# Reshaping a minibinder against a Chryseobacterium AraC/XylS-type protein

The target, an HTH AraC/XylS-type domain-containing protein from Chryseobacterium, or possibly one domain of it: MGTSLFLNPENETTCSTLISLIEQEYKGASRTELLKAYLKAFCIIIGEQITPQEPLQNDRQRIQELVGLIEKYYITHKETKFYAEKLKISTHHLNDIVRLLRGTTVKKMINQRVVLEAKRELSFGPLL

The starting minibinder, 83 residues long: SNLMQLLIELLERADRLENFIEILEEDLPFIKGMVKKSGAGDDPEIKKHINKLDDILRKAKEMKERVEEAIEEVMEEIAEARQ

Modelled complex:
Amino acid sequence: MGTSLFLNPENETTCSTLISLIEQEYKGASRTELLKAYLKAFCIIIGEQITPQEPLQNDRQRIQELVGLIEKYYITHKETKFYAEKLKISTHHLNDIVRLLRGTTVKKMINQRVVLEAKRELSFGPLL
Amino acid sequence: SNLMQLLIELLERADRLENFIEILEEDLPFIKGMVKKSGAGDDPEIKKHINKLDDILRKAKEMKERVEEAIEEVMEEIAEARQ
Repeated sequence: MGTSLFLNPENETTCSTLISLIEQEYKGASRTELLKAYLKAFCIIIGEQITPQEPLQNDRQRIQELVGLIEKYYITHKETKFYAEKLKISTHHLNDIVRLLRGTTVKKMINQRVVLEAKRELSFGPLL
Repeated sequence: SNLMQLLIELLERADRLENFIEILEEDLPFIKGMVKKSGAGDDPEIKKHINKLDDILRKAKEMKERVEEAIEEVMEEIAEARQ
């Protein structure tokens, strides 16, 4: 069992299990969505036990605003810095909250919106 | 068709390993930064978990290299068979 000053015994066991599951993925199928889920769970458990969090209400508002900014600007602005400046926080801070609350990065969110639009055009044509 | 099917499987494996590595390379510095800012960097169990993640990343990169070497070998065999 652990000697951790920051992890209770239940969370220590859970973290050990998550690490084992992550190890199984690289040895096997490397299922991307499962890896993301295991890492998100690990981050949540570690974060709740070791780091005082900014109020989640503020961070949820920032994510909601980020989604709106991506919708408005994804064609012309693909840099994370642009969106961080609009939200008046650092790039590092923005990516931290996006990882904690959505399990992804700002760059990936922008790329997903670009890919979604490209798929829509291929399916419905440019006249839509 | 056996060589082409093997090539496809190796390419898919390399792609999945690349995605695995990319995800871990993004998240591991975030986890380490969070742990360091909180003063938990010397906690033996947290340190053990982070060290294991580093080890997994290293091993995944080694595995990807071996898969890429196998891809090169199969592509050479395909090219020789088409001469």

The site was a largely helical, hydrophobic stretch of the target, including I19, I22, Y26, L35, L39 and F42, flanked by loops around S4 and A29. Two binder helices lay across it. Nothing was tested at the bench: all structures and effects on binding are a model's predictions.

A script chose the mutations, applying each set to the incumbent, the best design so far.

## The two binder helices

Step 1 made E45->T and K52->R, which together were predicted to boost binding. Binder E45 had sat near the like charge of target E12, whereas neutral threonine packed against E12 and L7. Binder R52 traded lysine's salt bridge with target E23 for hydrogen bonds to S16 and S20. Either change could explain the gain, and both were kept.

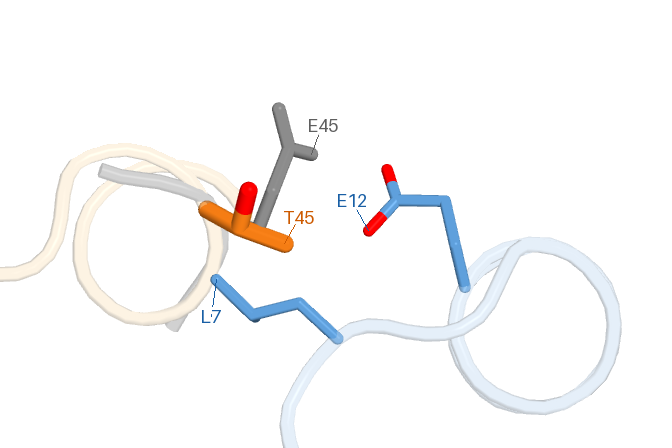
E45->T beside target L7 and E12, with the old side chain gray, the new one orange and target residues blue. In every panel, a dashed line is a polar contact in that particular model; the description keeps to bonds found in a majority of the models.

Step 2 combined R16->Q, L53->M and K59->Y, and underperformed badly in silico. In the incumbent, these residues had touched target S30, the I19/F42 pair and Y26, respectively. The variant could not be placed reliably, so its contacts offered no explanation.

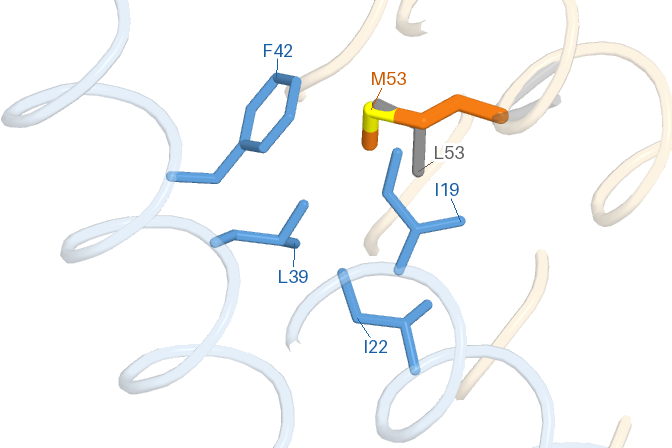
L53->M, overlaid on the earlier pose, with target I19, I22, L39 and F42.

In step 3, I23->V and S38->G were expected to help, and were adopted. The smaller valine still reached target L35 and K36, while glycine largely gave up serine's contact with target I50. Binder F20 gained a contact with target S30, so trimming may have let the first helix settle differently.

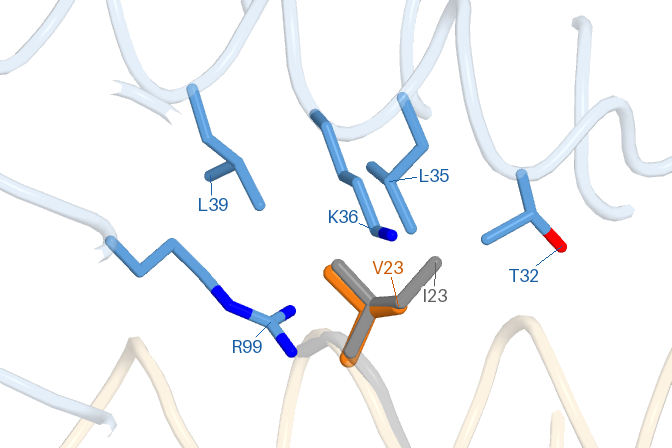
I23->V with target T32, L35, K36, L39 and R99.

Step 4, N19->K with L53->V, was predicted to diminish binding and was dropped. Either side chain at binder position 19 only grazed target T32. Binder V53 kept target I19 but lost F42, suggesting that valine was too short.

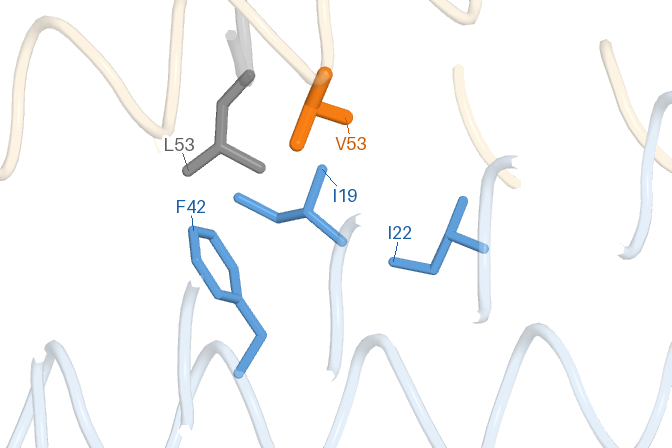
L53->V with target I19, I22 and F42.

## The patch around target C15 and F42

With T45->Q and H49->L, step 5 outperformed the incumbent in silico and replaced it. Binder L49 covered target C15, S16, I19 and F42 as histidine had, plausibly at less cost than burying a polar ring. Binder Q45 added a hydrogen bond to the backbone of target G2, and binder K59 formed a salt bridge with target E23, so the credit could not be assigned.

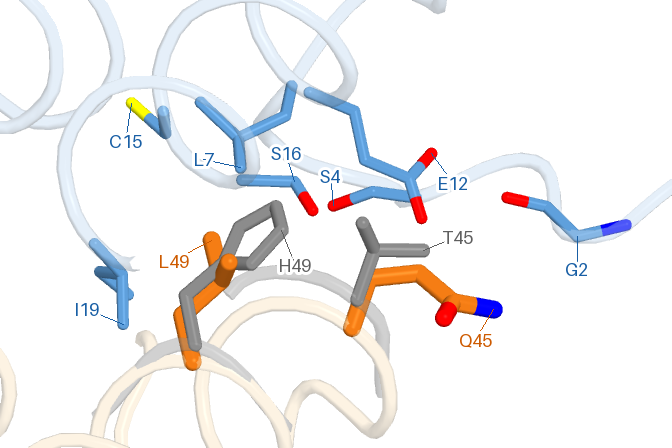
H49->L and T45->Q with target G2, S4, L7, E12, C15, S16 and I19.

Step 6 tried F30->Y, D43->N and L49->H, a set expected to hurt severely. The binder shifted, and its Y30 lost phenylalanine's packing against target C43. Binder N43 lacked aspartate's hydrogen bonds to target S4 and the L5 backbone, probably loosening its hold on that loop. A hydrogen bond from binder H49 to target E12 did not rescue the design.

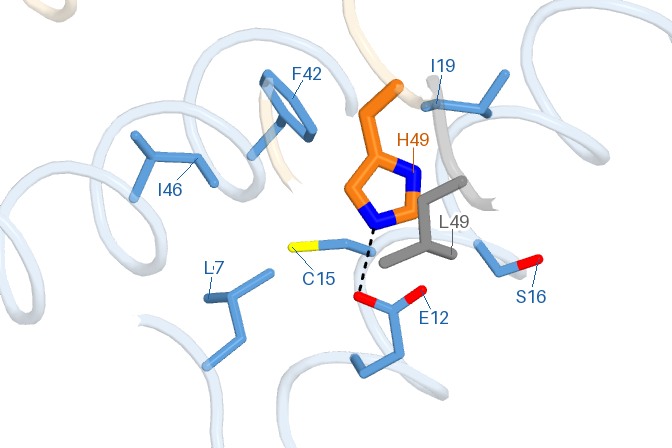
L49->H with target L7, E12, C15, S16, I19, F42 and I46.

L24->V and L53->M, in step 7, underperformed in silico. Binder position 24 made little contact before or after. Binder M53 touched target I22 in place of F42, and binder R16 lost its hydrogen bond to the target A29 backbone. As with valine, losing F42 may have mattered.

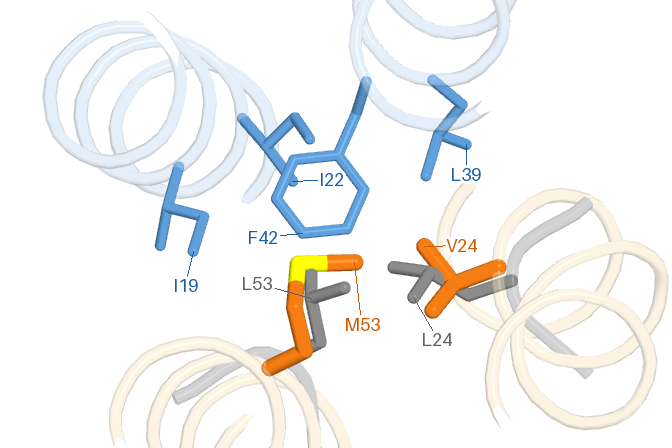
L53->M and L24->V with target I19, I22, L39 and F42.

A steep drop in binding was predicted for step 8, R16->I with L49->I. Binder I16 lay against target A29 and S30, but its side chain could not hydrogen-bond to their backbone. Binder I49 kept target I19 and F42 while losing C15 and S16, perhaps because it branches closer to the helix than leucine does.

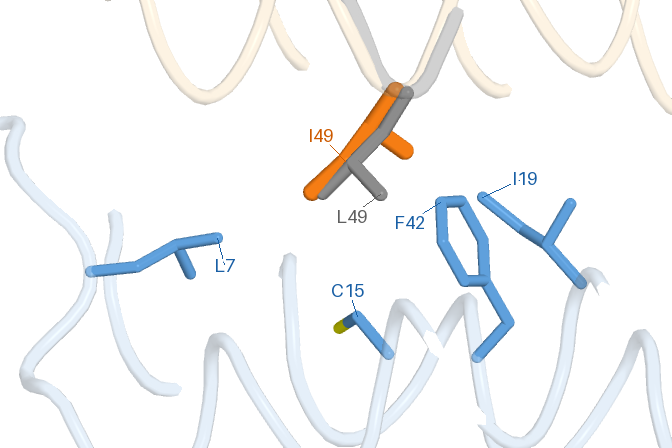
L49->I with target L7, C15, I19 and F42.

Step 9 paired E26->D with L49->H and was expected to hurt, so leucine stayed. Binder position 26 hardly engaged the target in either form, making histidine the likelier cause. It preserved leucine's contacts and hydrogen-bonded to target E12, but this patch appeared to prefer a nonpolar partner.

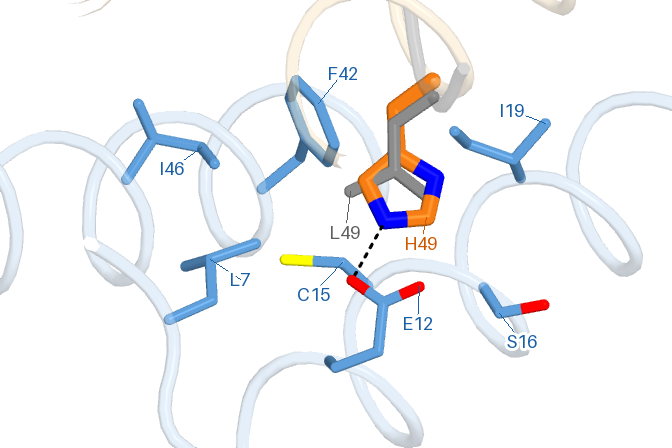
L49->H with target L7, E12, C15, S16, I19, F42 and I46.

## The surface around target Y26 and L35

Step 10 introduced F20->W, L49->M and M63->L, was predicted to boost binding, and became the incumbent. Binder W20 met the same target residues as phenylalanine, I22, E25, Y26, S30 and L35, presumably covering them more fully. Flexible binder M49 gave up target S16 but reached L7 and E12, while binder L63 stayed against target Y26. Their separate contributions remained unresolved.

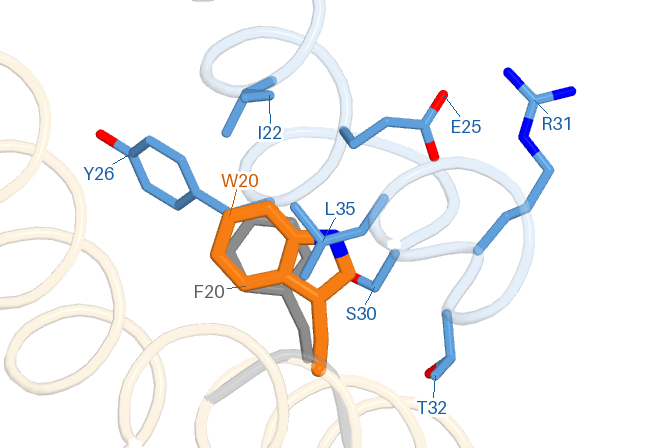
F20->W with target I22, E25, Y26, S30, R31, T32 and L35.

For step 11, N19->Y and W20->Y, the model expected weaker binding. Binder Y19 still only brushed target T32. Binder Y20 hydrogen-bonded to the target I22 backbone but lost packing against I22 and S30, suggesting that broad coverage was worth more than the polar bond.

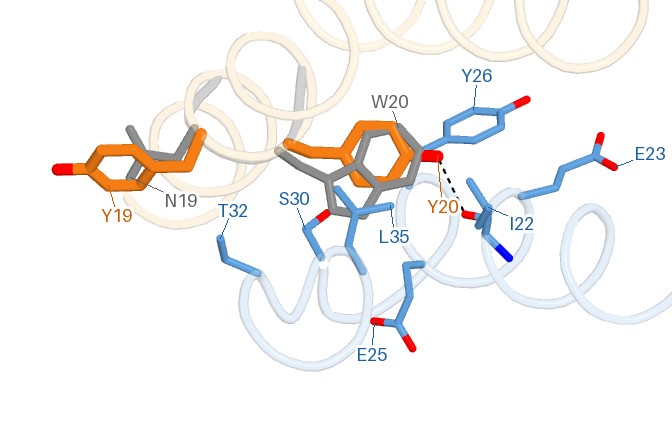
W20->Y and N19->Y with target I22, E23, E25, Y26, S30, T32 and L35.

Step 12 applied V23->S, I31->S and L63->A, and fell far behind in silico. Binder S23 scarcely reached target T32, L35 and K36, and binder S31 lost target F42 and most of its contact with C43. Binder A63 still touched target Y26. The small polar serines probably left hydrophobic surface poorly covered.

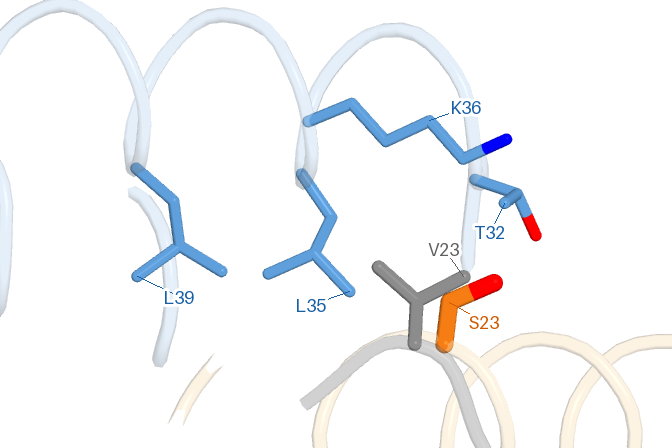
V23->S with target T32, L35, K36 and L39.

In step 13, L17->K, W20->Q and R52->E were predicted to diminish binding sharply. No dependable complex emerged, leaving the cause uncertain. The mutations removed two nonpolar partners of target Y26, along with the arginine that hydrogen-bonded to target S16 and S20.

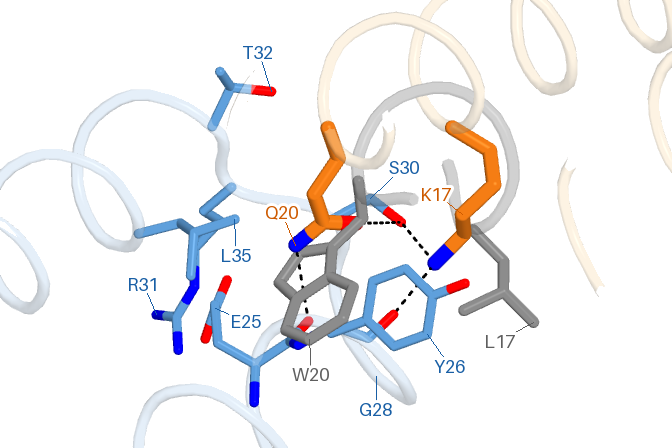
W20->Q and L17->K with target E25, Y26, G28, S30, R31, T32 and L35.

## The polar rim and its neighbors

Step 14, Q45->F with I56->A, left predicted binding about level, and the incumbent stood. Binder F45 added contacts with target L7 and C15, while binder A56 lost target I22 and E23 but kept Y26. A gain may have offset a loss, or neither may have mattered much.

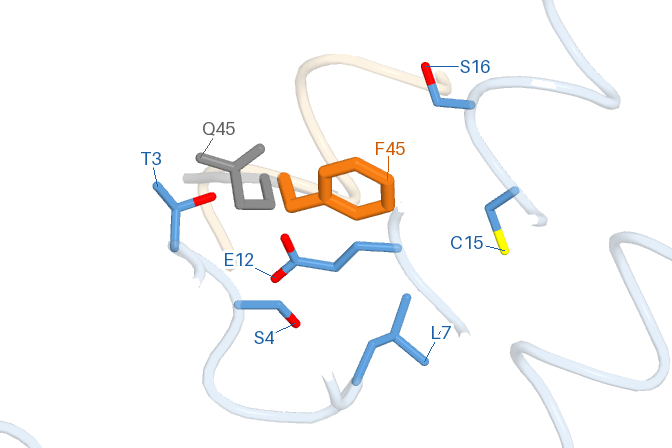
Q45->F with target T3, S4, L7, E12, C15 and S16.

R16->Y and R52->A, in step 15, were expected to hurt greatly. The model found no convincing placement for this variant. The two arginines had hydrogen-bonded to the target A29 backbone and to S16 and S20, respectively, so they may have helped fix the binder's position.

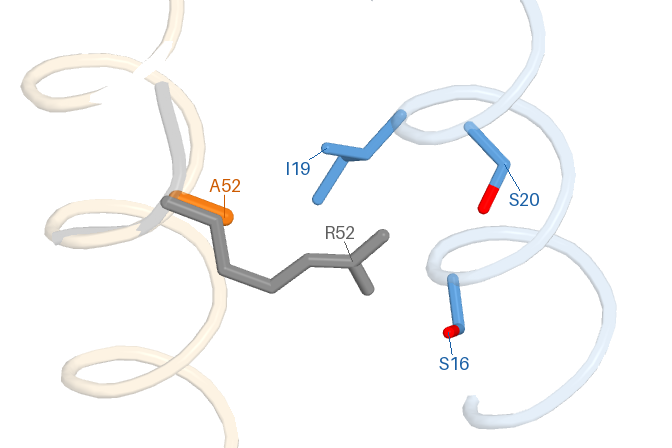
R52->A, overlaid on the earlier pose, with target S16, I19 and S20.

Step 16 made W20->F, M49->H and R82->L, and underperformed in silico. Binder F20 lost target I22, and binder L17 lost target Y26. Binder H49 again hydrogen-bonded to target E12 but gave up L7. Binder position 82 had no lasting target contact either way, pointing to the two interface mutations.

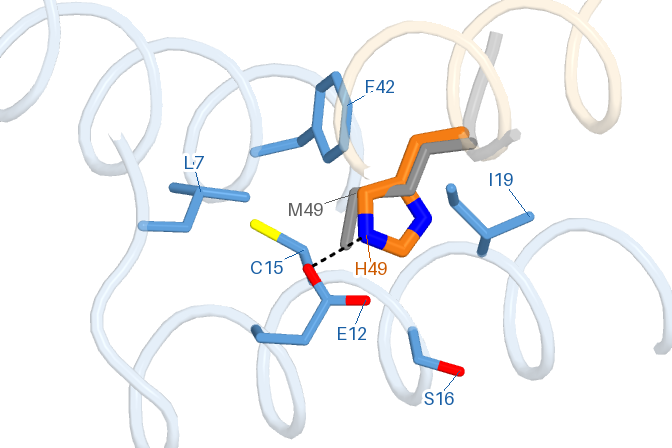
M49->H with target L7, E12, C15, S16, I19 and F42.

## What this target wants

The best design came from step 10 and carried F20->W, I23->V, S38->G, E45->Q, H49->M, K52->R and M63->L. It far outperformed the start in silico, with a confidently predicted interface.

Its sequence: SNLMQLLIELLERADRLENWIEVLEEDLPFIKGMVKKGGAGDDPQIKKMINRLDDILRKAKELKERVEEAIEEVMEEIAEARQ

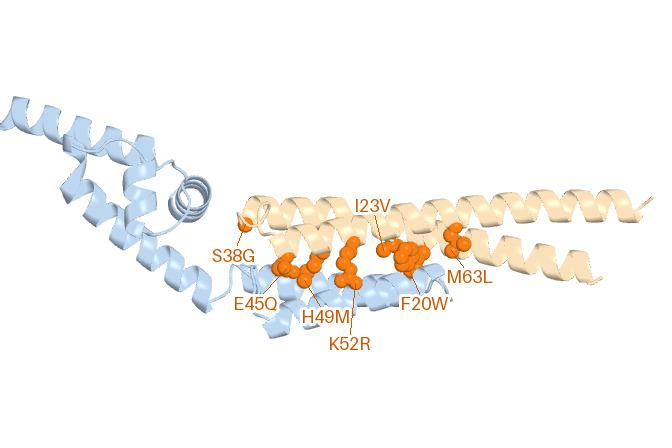
The final complex, with the target pale blue, the binder pale orange and side chains that differ from the start as orange spheres.

The predictions favored a well-filled hydrophobic center. On the binder, that meant a large aromatic, preferably tryptophan, at 20 beside target Y26 and L35; methionine or leucine at 49 over target C15, I19 and F42; and leucine at 53, reaching target F42. Binder V23, F30 and I31 extended the nonpolar cover across target L35, F42 and C43.

At the rim, the predictions favored keeping binder R16 for the target A29 backbone, R52 for target S16 and S20, and D43 for target S4 and L5. A neutral residue appeared to suit binder position 45, beside target E12.

They argued against histidine or isoleucine at binder position 49, valine or methionine at 53, serines at 23 and 31, and smaller side chains at 20. Every variant that replaced R16 or R52 fared far worse in silico. Because mutations always came in groups, these preferences remain inferences, firmest where a pattern recurred.